# Side-chain swaps in a minibinder against a VRR-NUC protein

The target is a VRR-NUC domain-containing protein from Micrococcales, and the sequence used here may be one domain of it. The binding site is a largely hydrophobic patch of strands, bordered by a helix, loops and a few charged side chains.

Target sequence: MKVQDYRALQAKAMSERQLQDQIIALAKQMGWLSYHTFDSRRSTPGFPDLVLVHPKQRRVIWRELKSKTGTTSAEQKVWISTLLLVGEDVDVWRPRDWVSGRVEKELRGR

Starting minibinder, 87 residues: PTEEAHEFVREQARKQYNRMKELLAEFREAKKNGDKKRMAEIRKQAAWAAGKFAAFLFIENKNVGGLSEEGKKQKEEFEKMFKEIMQ

This is the structural model for those sequences.
Amino acid sequence: MKVQDYRALQAKAMSERQLQDQIIALAKQMGWLSYHTFDSRRSTPGFPDLVLVHPKQRRVIWRELKSKTGTTSAEQKVWISTLLLVGEDVDVWRPRDWVSGRVEKELRGR
Amino acid sequence: PTEEAHEFVREQARKQYNRMKELLAEFREAKKNGDKKRMAEIRKQAAWAAGKFAAFLFIENKNVGGLSEEGKKQKEEFEKMFKEIMQ
Repeated sequence: MKVQDYRALQAKAMSERQLQDQIIALAKQMGWLSYHTFDSRRSTPGFPDLVLVHPKQRRVIWRELKSKTGTTSAEQKVWISTLLLVGEDVDVWRPRDWVSGRVEKELRGR
Repeated sequence: PTEEAHEFVREQARKQYNRMKELLAEFREAKKNGDKKRMAEIRKQAAWAAGKFAAFLFIENKNVGGLSEEGKKQKEEFEKMFKEIMQ
């Protein structure tokens, strides 16, 4: 099995929940405070899954978490575009962003 | 958590509290003018501000030592403002 096939299988297997748990654990180690909206009982449609706050870096970032094949809903797209318009640090993270180190790089700050 | 951390989280929550005040003023004007399109847009923005505010209050309460007196007061006033906009 080729390396690319292995990476594809690894990324496909990672659920949104597993992605979230790993990200929150890493973020906490790096000094981030977190809130995640997993509240299926009451949630604003399209609100990003994850809010991270780093007091020392003085950063707030908003992240929607998706599986490899997950799509953003219309409500999520409106939320994301609105946050971008007001200058917030908002994006989508997928398992490939975790595997590639993009998540860690964004948490470290630029 | 430090006082600097608490103040940074308070600053984020305060931004949303102030945003809701702005939205309420705009909502009252739109309602006075019968501008249903504008009212609907303001309700959407209010829901977004409410989501952000709840997140920052949660972080303040859980991660930086609990709600300050400012936070408790703003929570009460925010809820009243939000209720007026949403009905």

Every structure and effect described here is a prediction, and none rests on a binding measurement.

The target's strands present L33, Y35, V51, V53, V60 and W62, with P55 in a loop and W79 on a helix. At the start, binder helix 1 meets the region around target P55 and V60 through A5, F8 and Q12, while its E11 forms a salt bridge with target R58. Binder helix 2 runs across the site from target W79 to L33. Each mutant is built on, and compared with, the best design so far, called the incumbent.

## 1. G51→M + I59→H

The mutant G51→M + I59→H ranks lower than the starting design. On binder helix 2, G51 only grazes target F47, while I59 rests on target L33, S34, Y35 and V53. The mutant has no reliable modelled pose. A polar histidine may suit that greasy patch poorly, or methionine may lack room where glycine sat, but the two effects cannot be separated.

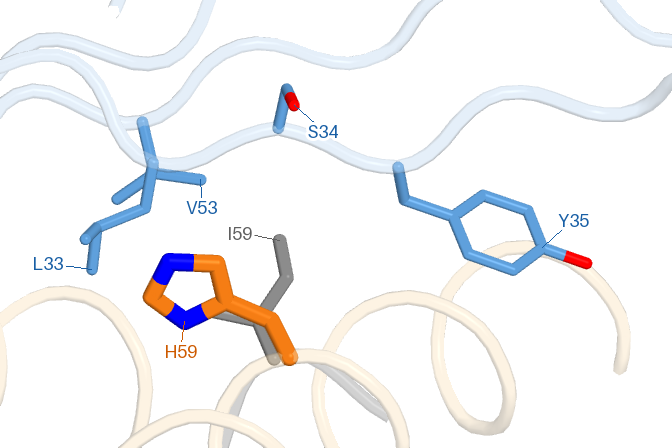
I59→H overlaid on the earlier pose, with the old side chain gray, the new one orange, and target L33, S34, Y35 and V53 blue. Throughout, dashed lines are the polar contacts of just the one model drawn; only those that persist from model to model count as bonds in the text.

## 2. F58→A

F58→A comes out ahead in the prediction and becomes the incumbent. Both phenylalanine and alanine at this helix 2 position touch target Y35, and elsewhere binder W48 loses its contact with target V78. The contacts do not explain the gain, though the rigid ring may be awkward to fit beside the tyrosine.

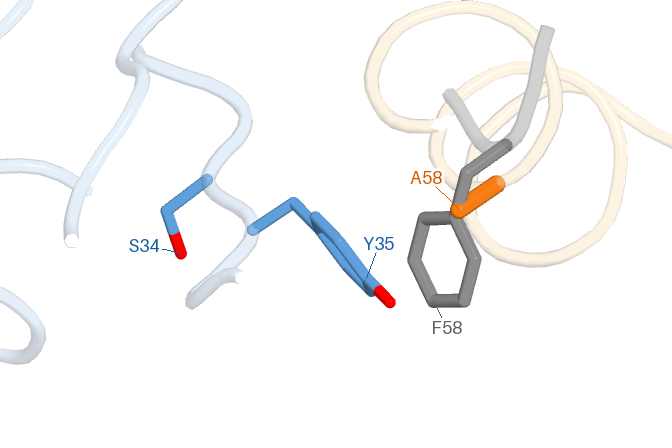
F58→A beside target S34 and Y35.

## 3. K52→Y

The predicted effect of K52→Y is strongly negative. In the incumbent, this helix 2 lysine lies against target F47 and W62 and forms a salt bridge with target E88. The mutant cannot be placed with confidence. Lysine probably suits the spot because it offers a flexible hydrocarbon stem to the rings and a positive tip to the acid, a combination tyrosine lacks.

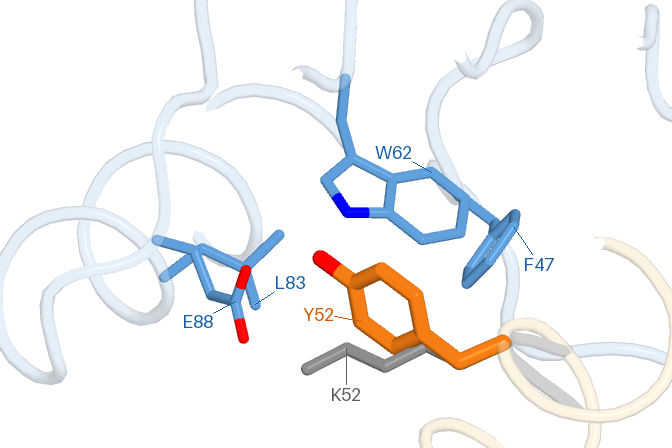
K52→Y overlaid on the earlier pose, among target F47, W62, L83 and E88.

## 4. F8→V + I59→V

With F8→V + I59→V, the design ranks far lower. Binder F8 spans target V53, P55, R58, R59 and V60, and binder I59 covers target L33, Y35 and V53. Both swaps shorten a hydrophobic side chain, one on each helix, and no dependable pose emerges. Lost packing is a likely cause, with each swap's share unknown.

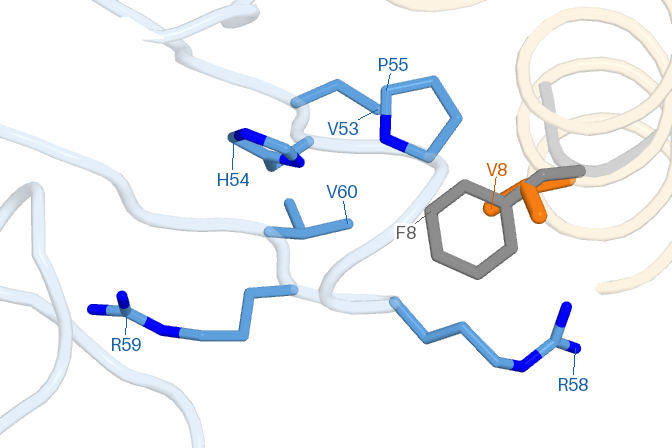
F8→V on the earlier pose, near target V53, P55, R58 and V60.

## 5. F8→Y

F8→Y comes out far behind in the prediction. Tyrosine keeps the ring that sits among target V53, P55 and V60 and adds only a hydroxyl, yet the binder's placement becomes uncertain. This suggests a snug pocket with no room, or no hydrogen-bond partner, for a polar tip.

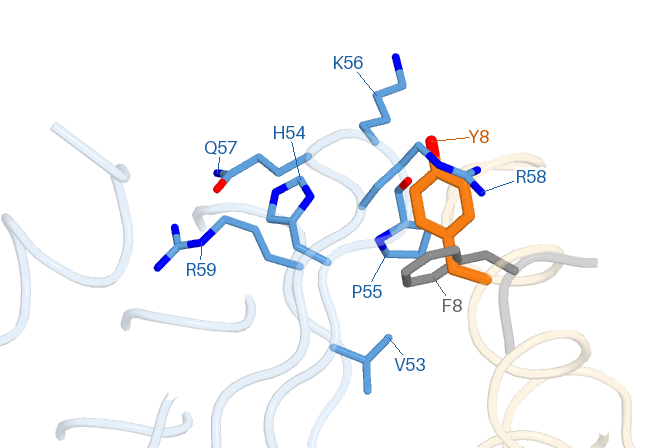
F8→Y superimposed on the earlier pose, with target V53, H54, P55 and R58.

## 6. A55→M

The A55→M mutant ranks far lower than the incumbent. A55 lies midway along the binding face of helix 2, its methyl group against target W62. The methionine version has no trustworthy pose, perhaps because the helix approaches the strands too closely here to admit a long side chain.

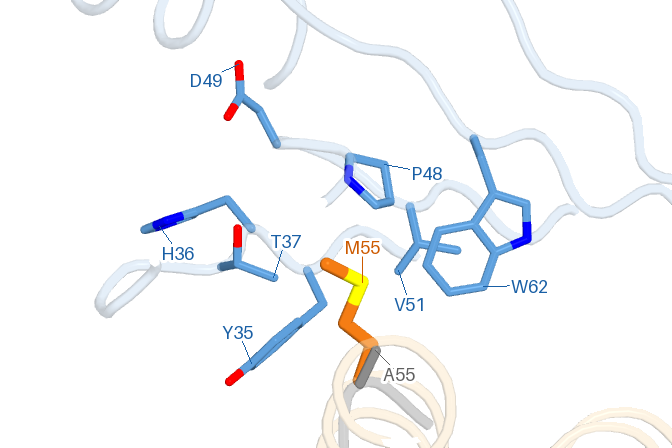
A55→M with target Y35, T37, V51 and W62.

## 7. A47→N + F56→N

Together, A47→N + F56→N have a large negative predicted effect. On helix 2, A47 hardly reaches target T44, whereas F56 presses into target V53, V60 and W62. The mutant's position on the target is unresolved. Trading that ring for a small polar amide seems the likelier cause, although neither swap is tested alone.

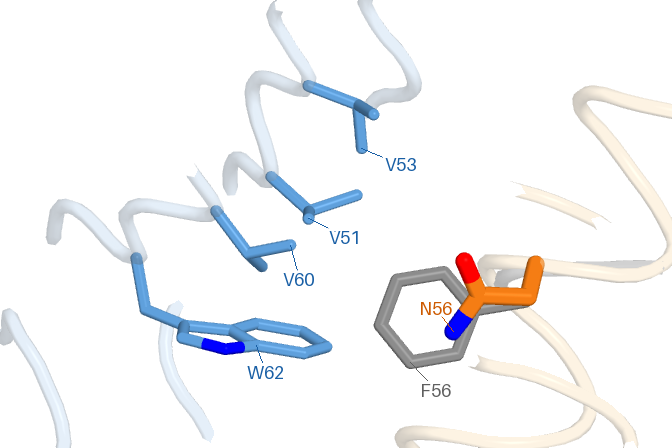
F56→N on the earlier pose, facing target V51, V53, V60 and W62.

## 8. F8→D

F8→D puts the design far behind in the prediction. The ring that covers target V53, P55 and V60 gives way to a short, charged side chain, and no convincing complex results. Target R58 and R59 are close, but any attraction to them apparently cannot repay the lost packing and the cost of burying a carboxylate.

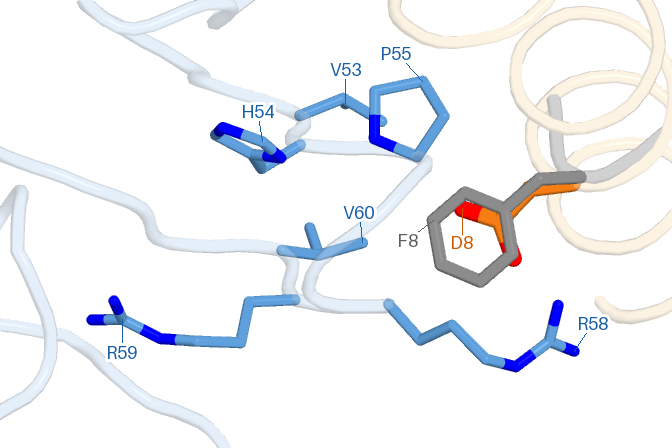
F8→D overlaid on the earlier pose, beside target V53, P55, R58, R59 and V60.

## 9. A55→I

For A55→I, the predicted effect is negative. A branched side chain replaces the methyl that touches target W62, and the pose is again uncertain. Isoleucine and methionine are both hydrophobic and both trail alanine, which points to limited space at this position.

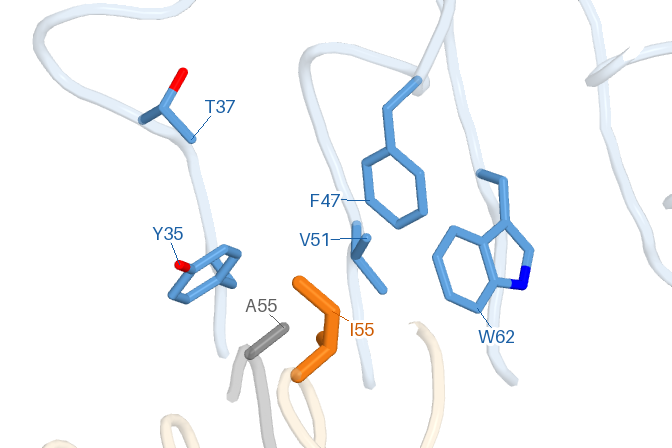
A55→I among target Y35, T37, F47, V51 and W62.

## 10. F8→I

The swap F8→I ranks far lower. Isoleucine keeps this helix 1 position hydrophobic, but the mutant finds no well-defined seat on the target. Greasiness alone therefore seems insufficient: the pocket by target V53, P55 and R58 appears to need the reach and flat shape of phenylalanine.

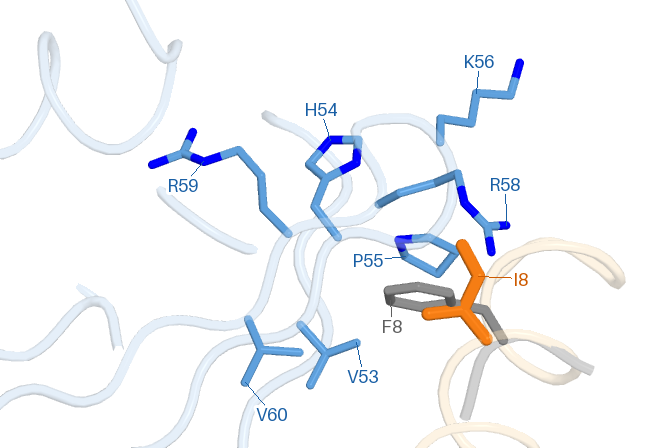
F8→I on the earlier pose, surrounded by target V53, P55, R58 and V60.

## 11. A5→I

A5→I has a strongly negative predicted effect. A5 sits about one turn before F8 on binder helix 1, directly against target P55. With no reliable pose for the mutant, one can only infer that the extra bulk pushes the helix off this loop, possibly unseating F8 too.

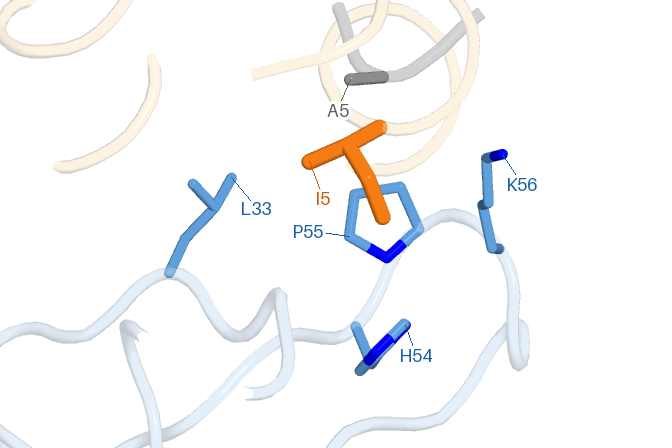
A5→I superimposed on the earlier pose, next to target L33, H54, P55 and K56.

## 12. W48→V

W48→V comes out far ahead in the prediction and joins F58→A in the incumbent. The tryptophan on helix 2 contacts target T44 and W79, while valine keeps only W79. Farther along, binder A55 and I59 both gain contact with target V51, and binder F8 loses target R59. A plausible reading is that the bulky indole props helix 2 up, and valine lets it settle onto the strands.

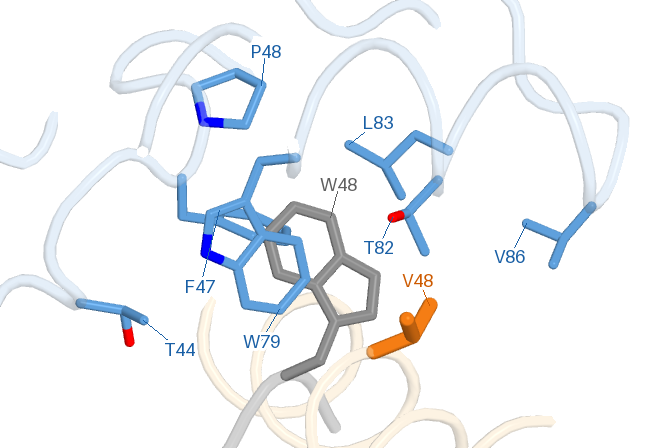
W48→V with target T44, F47, W79, T82 and L83.

## 13. I59→M + V64→F

The pair I59→M + V64→F ranks higher, and both swaps are carried forward. Binder I59 touches target L33, S34, V51 and V53; the longer, more flexible methionine keeps these and adds Y35 and L52. In the binder loop after helix 2, V64 only brushes target L33, whereas phenylalanine rests against it.

Meanwhile, binder A55 loses target V51, and binder F56 loses target V53. Broader hydrophobic coverage probably outweighs these losses, but the credit belongs to the pair.

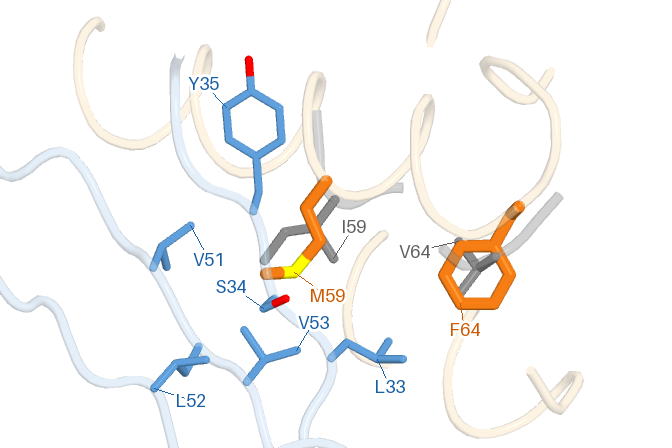
I59→M + V64→F over target L33, S34, Y35, V51, L52 and V53.

## 14. Q12→L

The predicted effect of Q12→L is positive, making this mutant the incumbent. Glutamine on helix 1 contacts target V60, and leucine reaches both V53 and V60, while binder F8 gives up its own contact with V60. The valine side chains offer an amide no hydrogen bonds, so a nonpolar residue is likely the better match.

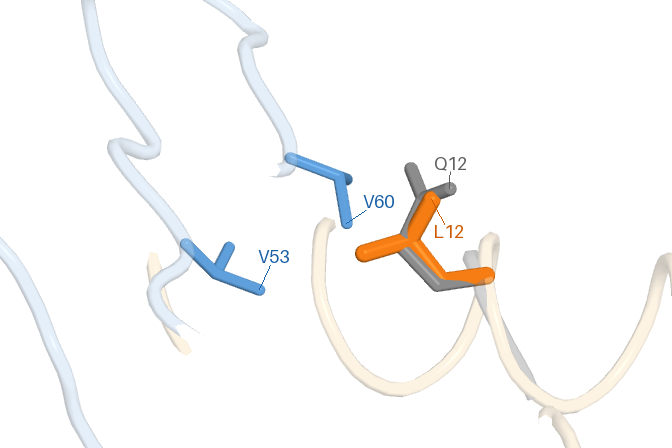
Q12→L against target V53 and V60.

## 15. N63→L

N63→L ranks about level with the incumbent and is not kept. N63, at the end of helix 2, touches target L33 and hydrogen-bonds to the backbone of target S34. Leucine retains only the L33 contact. Binder K62 also loses its hydrogen bonds to target S34, and binder M59 loses target L52. Better hydrophobic pairing with L33 may offset these losses.

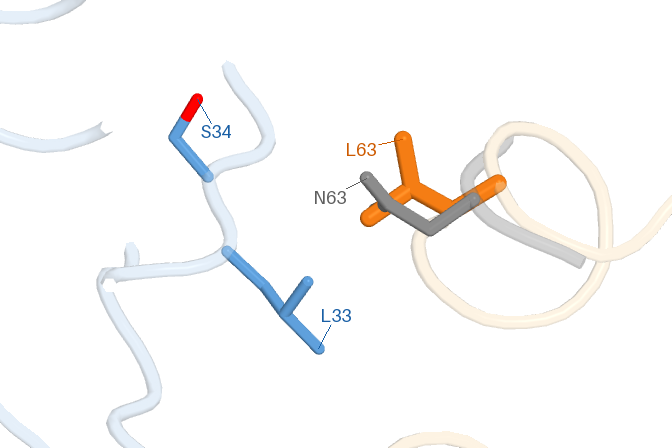
N63→L beside target L33 and S34.

## 16. A58→K

A58→K leaves the prediction essentially unchanged, so alanine stays. Lysine preserves the contact with target Y35 and adds a hydrogen bond to the backbone of target R42. That bond may only repay the cost of ordering a flexible chain. Since a long residue is tolerated, the drawback of the original F58 may be shape more than size.

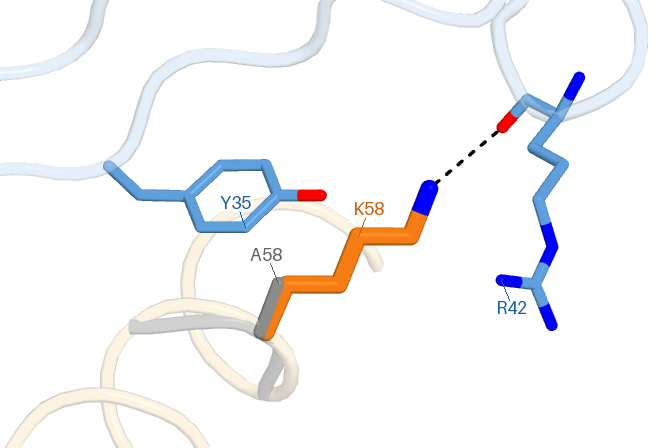
A58→K with target Y35 and R42.

## 17. F8→Q + A58→V

The combination F8→Q + A58→V falls far behind in the prediction. In the incumbent, binder F8 lies against target V53, P55 and R58, and binder A58 against target Y35; the mutant has no credible pose. The other results at position 8 make glutamine the main suspect, though a contribution from valine cannot be excluded.

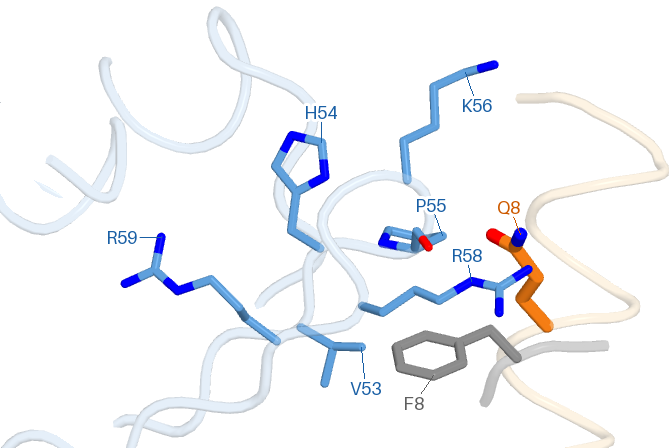
F8→Q near target V53, H54, P55 and R58.

## 18. A47→E

With A47→E, the predicted effect is about neutral, and the incumbent stands. Alanine and glutamate alike only skim target W79. This helix 2 position seems to lie at the rim, where a charge can remain in water.

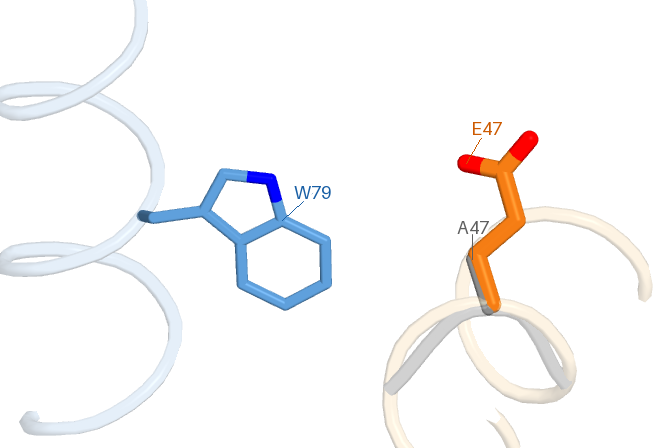
A47→E next to target W79.

## The best design and what the target wants

The best design is mutant 14, which carries Q12→L + W48→V + F58→A + I59→M + V64→F. It ranks far higher than the start, and its interface is predicted with confidence.

Final sequence: PTEEAHEFVRELARKQYNRMKELLAEFREAKKNGDKKRMAEIRKQAAVAAGKFAAFLAMENKNFGGLSEEGKKQKEEFEKMFKEIMQ

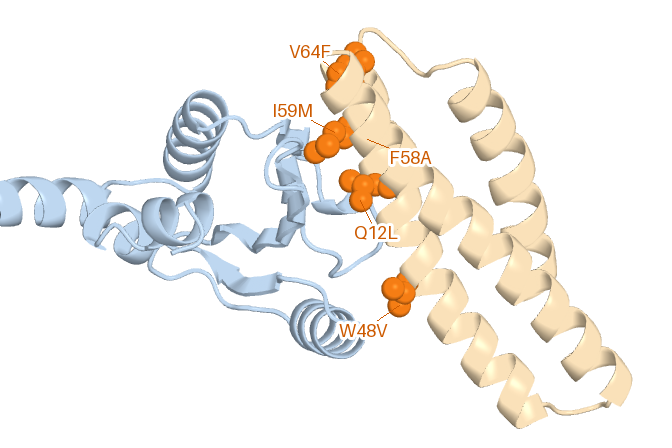
The whole final complex, with the target pale blue, the binder pale orange, and side chains that differ from the start as orange spheres.

On binder helix 1, the predictions favor a small A5 against target P55, phenylalanine at position 8, and a nonpolar L12 over target V53 and V60. Binder E11 keeps its salt bridge with target R58, though no swap tests it.

On helix 2, they favor a compact V48 at target W79, alanine at 55, and lysine at 52 to pair with target W62 and E88. Binder F56, M59 and the loop residue F64 cover the hydrophobic strands, although the evidence for each comes from paired swaps. Binder K62 and N63 hydrogen-bond to target S34, but leucine at 63 does about as well, as do lysine at 58 and glutamate at 47.

The predictions argue against replacing binder F8, even with tyrosine, against bulk at 5 and 55, and against the large rings tried at 48, 52 and 58. Polar side chains at 56 and 59 are probably also best avoided.